# Residue replacements in a nanobody against RimM

The target was ribosome maturation factor RimM from the Terrabacteria group.

Target sequence: MTLIKIGKIVNTHGIKGELRLLSKFPYKDKVFINNMKIYINKKDEEIINTYRKHKNFDMITLKGYNNINEVLKYKGKYVYVEDSDITLEDNKYLDEELIGLNVIYENNNKGLITDIERYDKTVLFNIKNNDKNYLIPYNDNLIDKIDINNKKIYIKDIKGLFNN

Starting nanobody, numbered sequentially rather than by an antibody scheme: QVQLQESGGGLVQPGGSLRLSCAASGSITIFNSMGWYRQAPGKQRELVAAITSSGGIYYADSVKGRFTISRDNAKNTVYLQMNSLKPEDTAVYYCTADDDEEYADYWGQGTQVTVSS

Here is the predicted structure of the unmutated complex.
């Protein structure tokens, strides 16, 4: 069982115990749903009741909690979901599934994905190969094939992709 | 509280050069990444260049070979050297910094770059 961090509770909102989250999770509609089991602080199991987007925040309520006093203890805590409870479309992957994969481009191993940087509409792979670091644009159309068992991700031949 | 302050913008002729600087104050944290966006009137902002704490560098295709990003971690400062400037580089340039541990994205106020004869 692997816990995937999906956000941080930064405040409470209103007297009915709505929690205000900040989240950079790319698949919010797959986790911020009614009946999703979450873990707060990696141990406190709770179930999402409602969700709404409010400005740059993700607002949730928890089943069984009806007022702010019941949820104040969660302020400042991280929120997690089991990886097995996250259902993605066939061509979508969690960052945790991509980090650690070897990037194969033009039949050469370019290095390991060590991190994924997200800038508004731009997603970049941080790829490390000994003394070299590449920061390469990513979208689903760039992936030729992913071989999870051999820890490889094959990138389509895009001219100049690894040139700085 | 973290604040980003850009400088170095201005009016320049086509083919000219400018060097943008962005200093971060109010933080002792080394940011995961720092970068530059630009936004021309009536257009969506675009990521121009980014540099990670580990030295990974990205450039948009429209600026490759003309712009150089660098950072000075001791000064919490990121730079954008802009050479061979074109009228289409005219925009407000915004400095950004990202701190994944705090779930925080910081933005500067922006500096105007105008490339015109």

Every structure and binding outcome here was computed, not measured.

Step 1. The first replacement was G56A in CDR2, and predicted binding held level. The binder's G56 had only grazed target N133 and L135. The new methyl group rested against N133, while binder T52 lost its packing with target E117, so gain and loss may have cancelled. The starting nanobody remained the template, the best design so far and the basis for the next step.

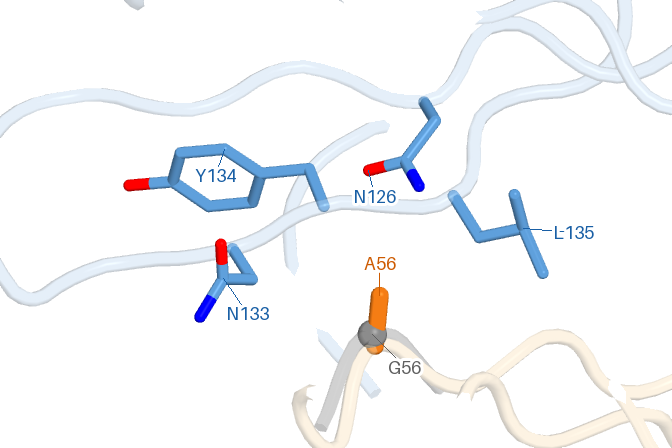
G56A beside target N126, N133, Y134 and L135, with the old residue in gray, the new side chain in orange and target residues in blue. In every panel, a dashed line is a polar contact in that particular model; a bond that most other predictions lack is treated as absent in the text.

Step 2. With S54G in place in CDR2, predicted binding was stronger than for the template. Serine and glycine both made a backbone hydrogen bond to target N133, so that bond did not need the side chain. Binder T52 again lost its packing with target E117. These contacts did not explain the gain, though glycine may have let the loop turn more easily. S54G was carried forward.

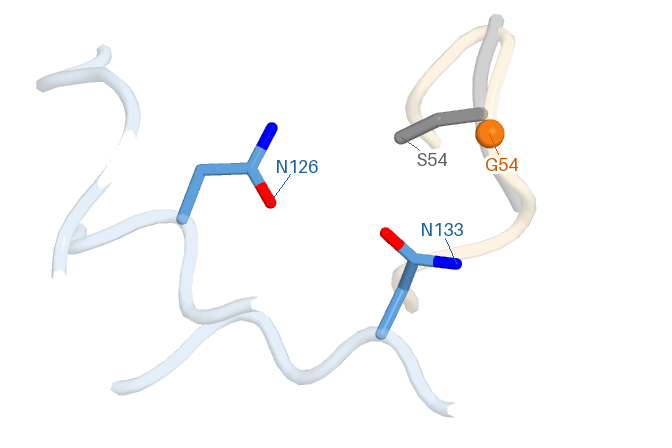
S54G with target N126 and N133.

Step 3. After G55R, modelled binding deteriorated. Like the glycine before it, this CDR2 arginine only brushed target N133, and it found no partner for its charge. With no contact change to account for the result, one possibility was that the loop needed the backbone freedom of glycine. The template kept G55.

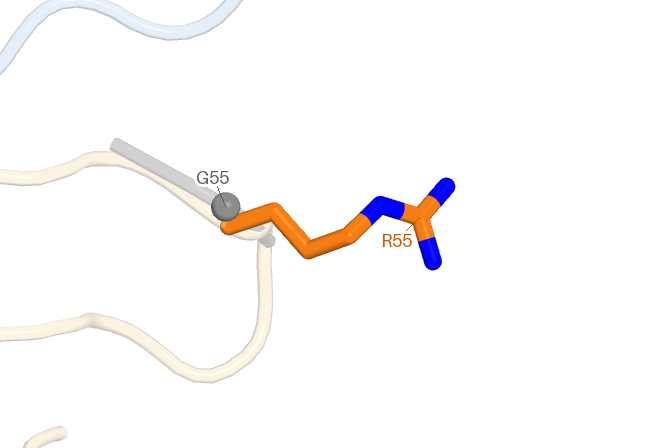
G55R, with no target residue near enough to be drawn.

Step 4. Y103W in CDR3 moved predicted binding essentially nowhere. The tyrosine had lain against target K5, G7, L22, S23 and Y78. Tryptophan kept K5, G7 and S23 but exchanged L22 and Y78 for I6 and K24. The larger ring apparently covered a shifted patch of similar value, and it was not adopted.

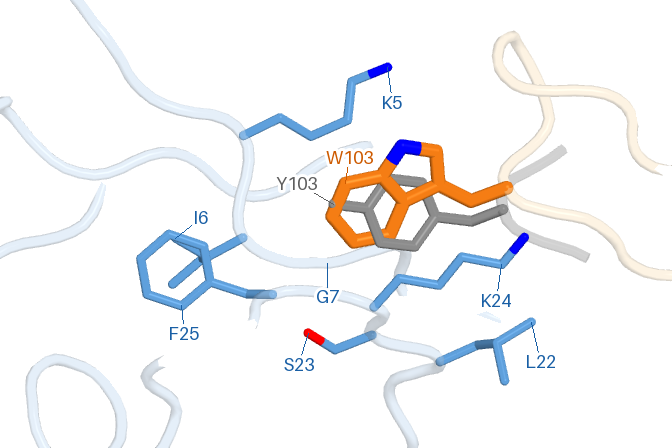
Y103W among target K5, I6, G7, L22, S23, K24 and F25.

Step 5. Computationally, the binder carrying I57N compared favorably with the template. This CDR2 isoleucine had made only glancing contact with target L135 and N164, and asparagine kept just the touch on L135. The larger changes were elsewhere. Binder T52 gained a hydrogen bond to target N133 as binder G54 lost its own, binder Y58 picked up packing against target T122, and binder D98 no longer sat close to the like charge of target E117. The benefit was therefore probably indirect, a resettling of the loop and its neighbors. The template became S54G/I57N.

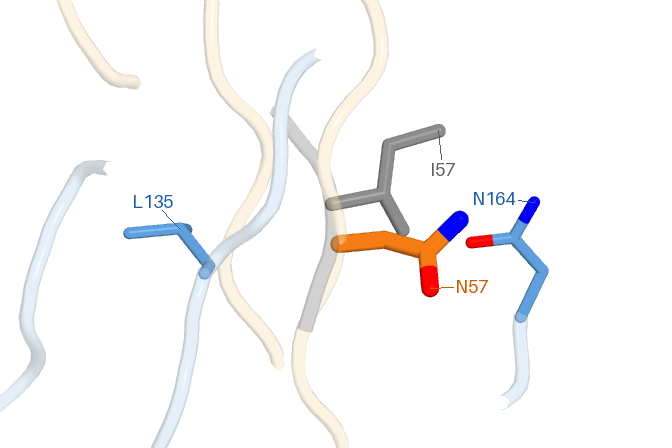
I57N with target L135 and N164.

Step 6. For N32S in CDR1, the prediction was that binding worsened. In the template, binder N32 hydrogen-bonded to target D115 and E117, its amide being a suitable donor for these carboxylates. Serine made no consistent contact, presumably because it was too short to reach. A hydrogen bond from binder Y37 to the backbone of target D120 also disappeared. N32 stayed.

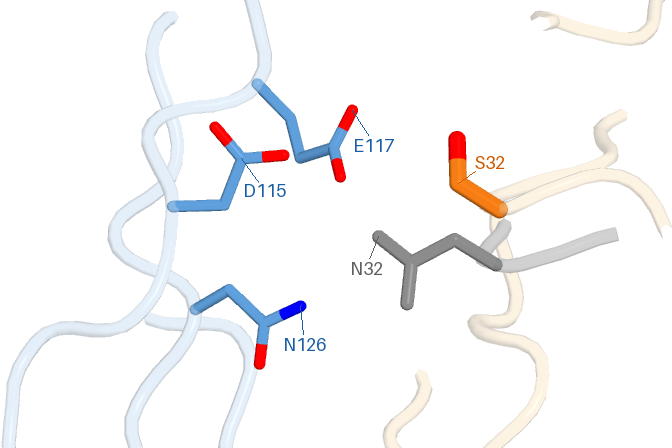
N32S with target D115, E117 and N126.

Step 7. With I51T in CDR2, binding was expected to be weaker than for the template. The isoleucine had scarcely reached target L135, and threonine had no regular partner on the target. Yet the changes seen in step 5 were reversed: binder T52 gave the bond with target N133 back to binder G54, binder Y58 left target T122, and binder D98 again approached target E117. Binder Y37 also lost its bond to the target D120 backbone. I51 may thus have supported the loop from within the nanobody, and it was retained.

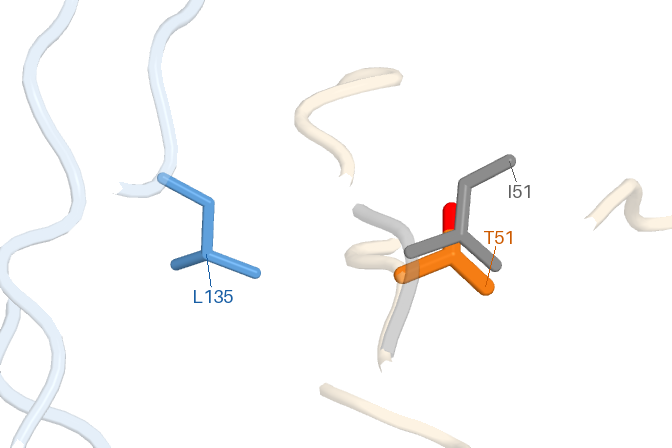
I51T with target L135.

Step 8. Computed binding declined after S33G in CDR1. The serine had hydrogen-bonded to target E117, whereas glycine, with no hydroxyl to offer, merely skimmed E117 and Y119. Binder N32 lost its own bond to E117 as well, and the bond to target N133 shifted from binder T52 to G54. Depriving one carboxylate of two partners was a likely cost. The replacement was dropped.

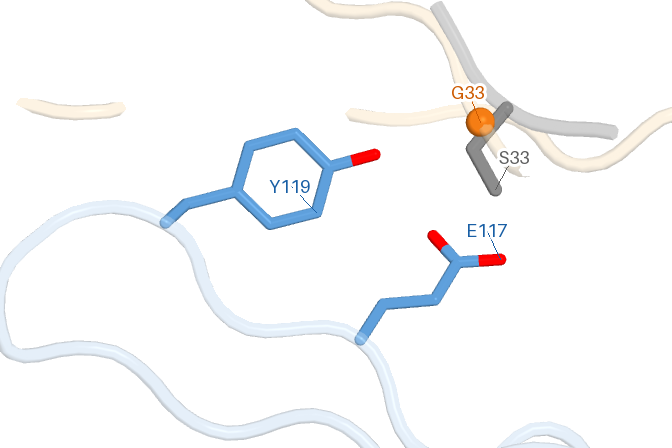
S33G with target E117 and Y119.

Step 9. Y103N left predicted binding basically where it was. In this template the tyrosine sat against target K5, G7, S23 and K24, while asparagine made only marginal contact with K5 and Y78. The bond from binder Y37 to the target D120 backbone was lost too. The contacts did not explain why so much could be shed, but together with step 4 the result suggested that the ring contributed less than its many neighbors implied. The template was unchanged.

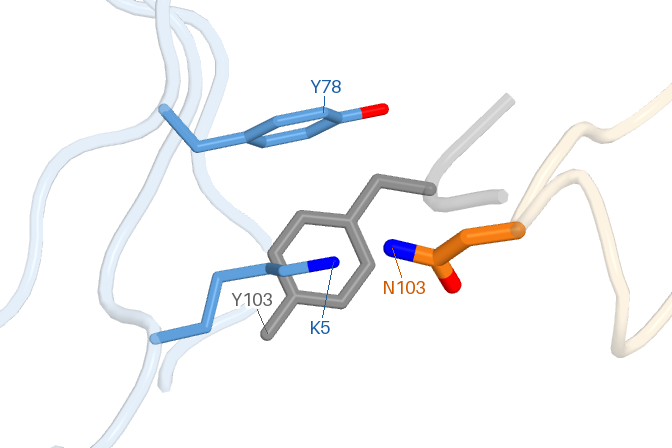
Y103N with target K5 and Y78, the old binder laid onto the new pose.

Step 10. In the calculations, the binder carrying T52L compared very unfavorably with the template. This CDR2 threonine had done two jobs, hydrogen-bonding to target N133 and packing against target L135. The leucine variant could not be placed reliably on the target, so it had no contacts to interpret. Leucine is larger and lacks a hydroxyl, and either difference could have mattered. T52 was kept.

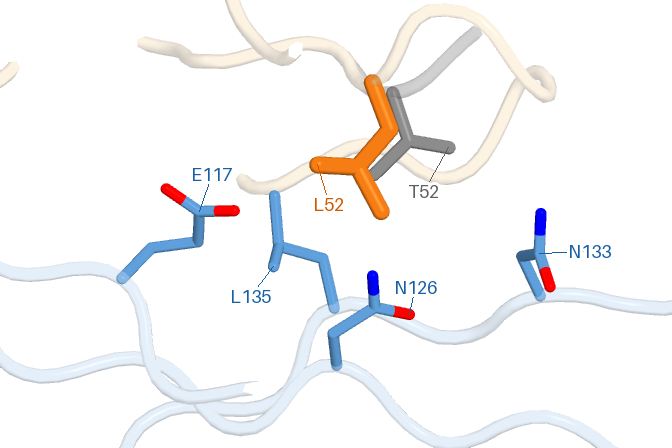
T52L with target E117, N126, N133 and L135.

Step 11. Next came G54D, and predicted binding worsened sharply. The glycine had lightly touched target N133, and no trustworthy binding mode emerged with aspartate. Since glycine had also beaten serine here, the position plausibly favored minimal bulk or a flexible backbone, with the negative charge perhaps a further burden. The template kept G54.

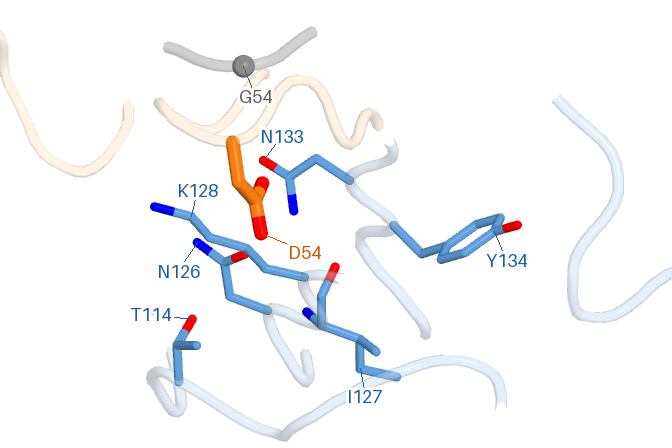
G54D laid onto the earlier design's pose, with target T114, N126, I127, K128, N133 and Y134.

Step 12. With T52Y in place, modelled binding was far weaker than for the template. Where threonine had engaged target N133 and L135, tyrosine left the arrangement of the complex uncertain. It does carry a hydroxyl, but at the far end of a rigid ring. Taken with T52L, this suggested a site with room only for a small side chain, and threonine again stayed.

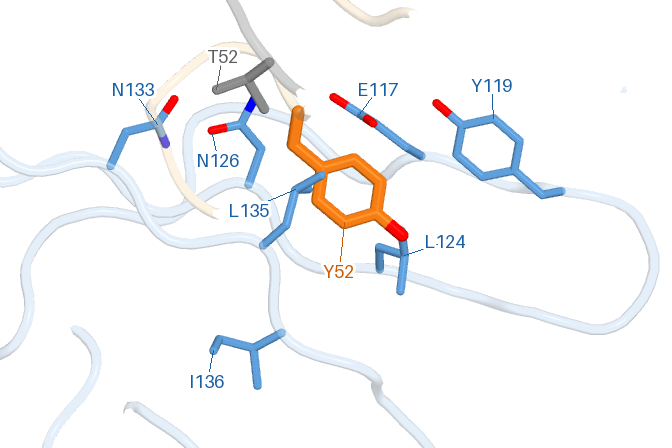
T52Y laid onto the earlier design's pose, with target E117, Y119, L124, N126, N133 and L135.

Step 13. After A104Y in CDR3, computed binding remained comparable. Alanine had made no lasting contact with the target, and tyrosine reached target L22. An aromatic ring against leucine is a reasonable hydrophobic pairing, but this one seemed to add little, and it was not carried forward.

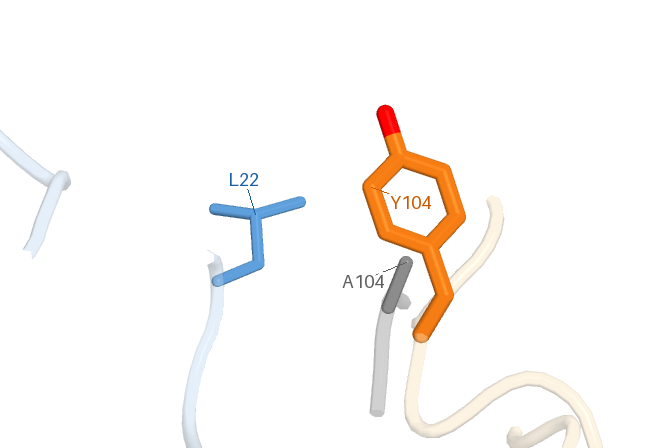
A104Y with target L22.

Step 14. G56K pushed predicted binding steeply downward. The glycine had been just within reach of target N133 and L135, and the lysine variant gave no dependable model of the complex. Alanine had been tolerated here in step 1, albeit on an earlier template, so there was probably room for a methyl group but not for a long, charged side chain. G56 remained.

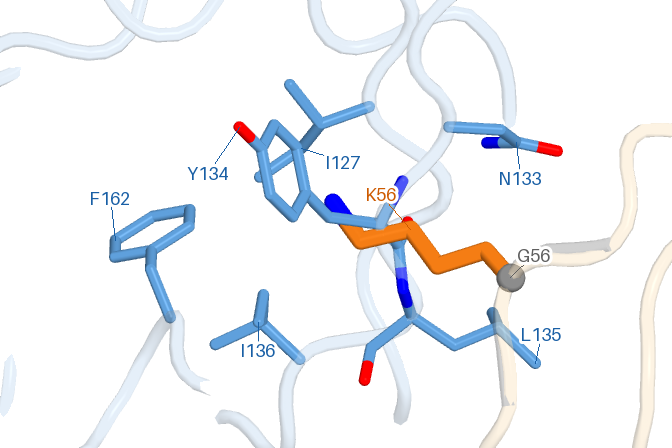
G56K laid onto the earlier design's pose, with target I127, N133, Y134, L135, I136 and F162.

Step 15. Computationally, the binder carrying D98R in CDR3 bound much more favorably than the template. Aspartate had formed a salt bridge with target K24. Arginine instead formed one with target E117 and lay against both E117 and Y119, while binder Y103 gained a hydrogen bond to the backbone of target K24. There were costs: the arginine sat near the positive charge of K24, and binder N32 lost its bonds to target D115 and E117. A long cationic side chain that could both pair with the glutamate and pack against the tyrosine apparently outweighed them. D98R was kept.

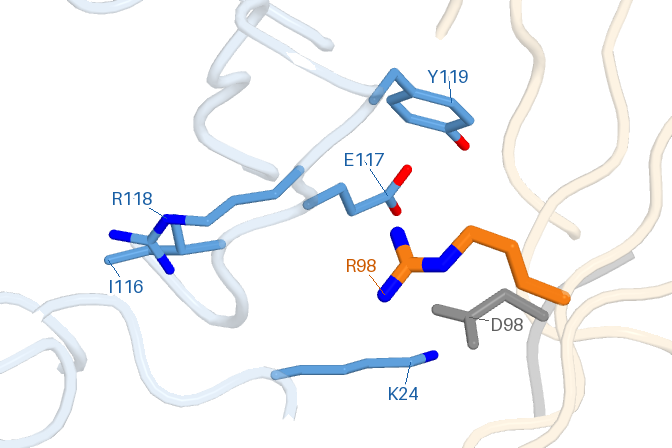
D98R with target K24, I116, E117, R118 and Y119.

The best design overall was S54G/I57N/D98R, which had a confidently modelled interface and was predicted to bind far better than the starting nanobody.

Final sequence: QVQLQESGGGLVQPGGSLRLSCAASGSITIFNSMGWYRQAPGKQRELVAAITSGGGNYYADSVKGRFTISRDNAKNTVYLQMNSLKPEDTAVYYCTARDDEEYADYWGQGTQVTVSS

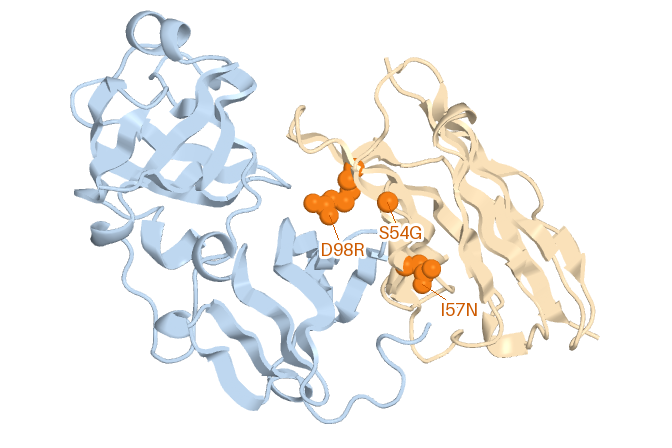
The whole final complex, with the target in pale blue, the binder in pale orange and the side chains changed by S54G/I57N/D98R as orange spheres.

On this target, the predictions favored a binder that engaged E117 and Y119. Arginine at binder position 98 gave the largest gain, and S33 supplied a hydrogen bond to target E117 that glycine could not. Binder N32 was preferred to serine, although that comparison was made before R98 arrived and the bonds from N32 disappeared. Around this center, binder Y37, L47 and A50 enclosed target Y119, and binder Y58 covered target T122, L124, L135 and P137. Binder R45 paired with target D120, and binder D100 and D105 with target K24. These surrounding positions were never varied, so their importance rested on modelled contacts alone.

Facing target N133 and L135, the predictions favored a compact CDR2: a small hydrogen-bonding threonine at 52, glycine at 54 and 55, and glycine or alanine at 56, flanked by isoleucine at 51 and asparagine at 57. Bulky or charged replacements at 52, 54 and 56 were the clearest things to avoid. Changing the aromatic surface at binder positions 103 and 104 made little predicted difference.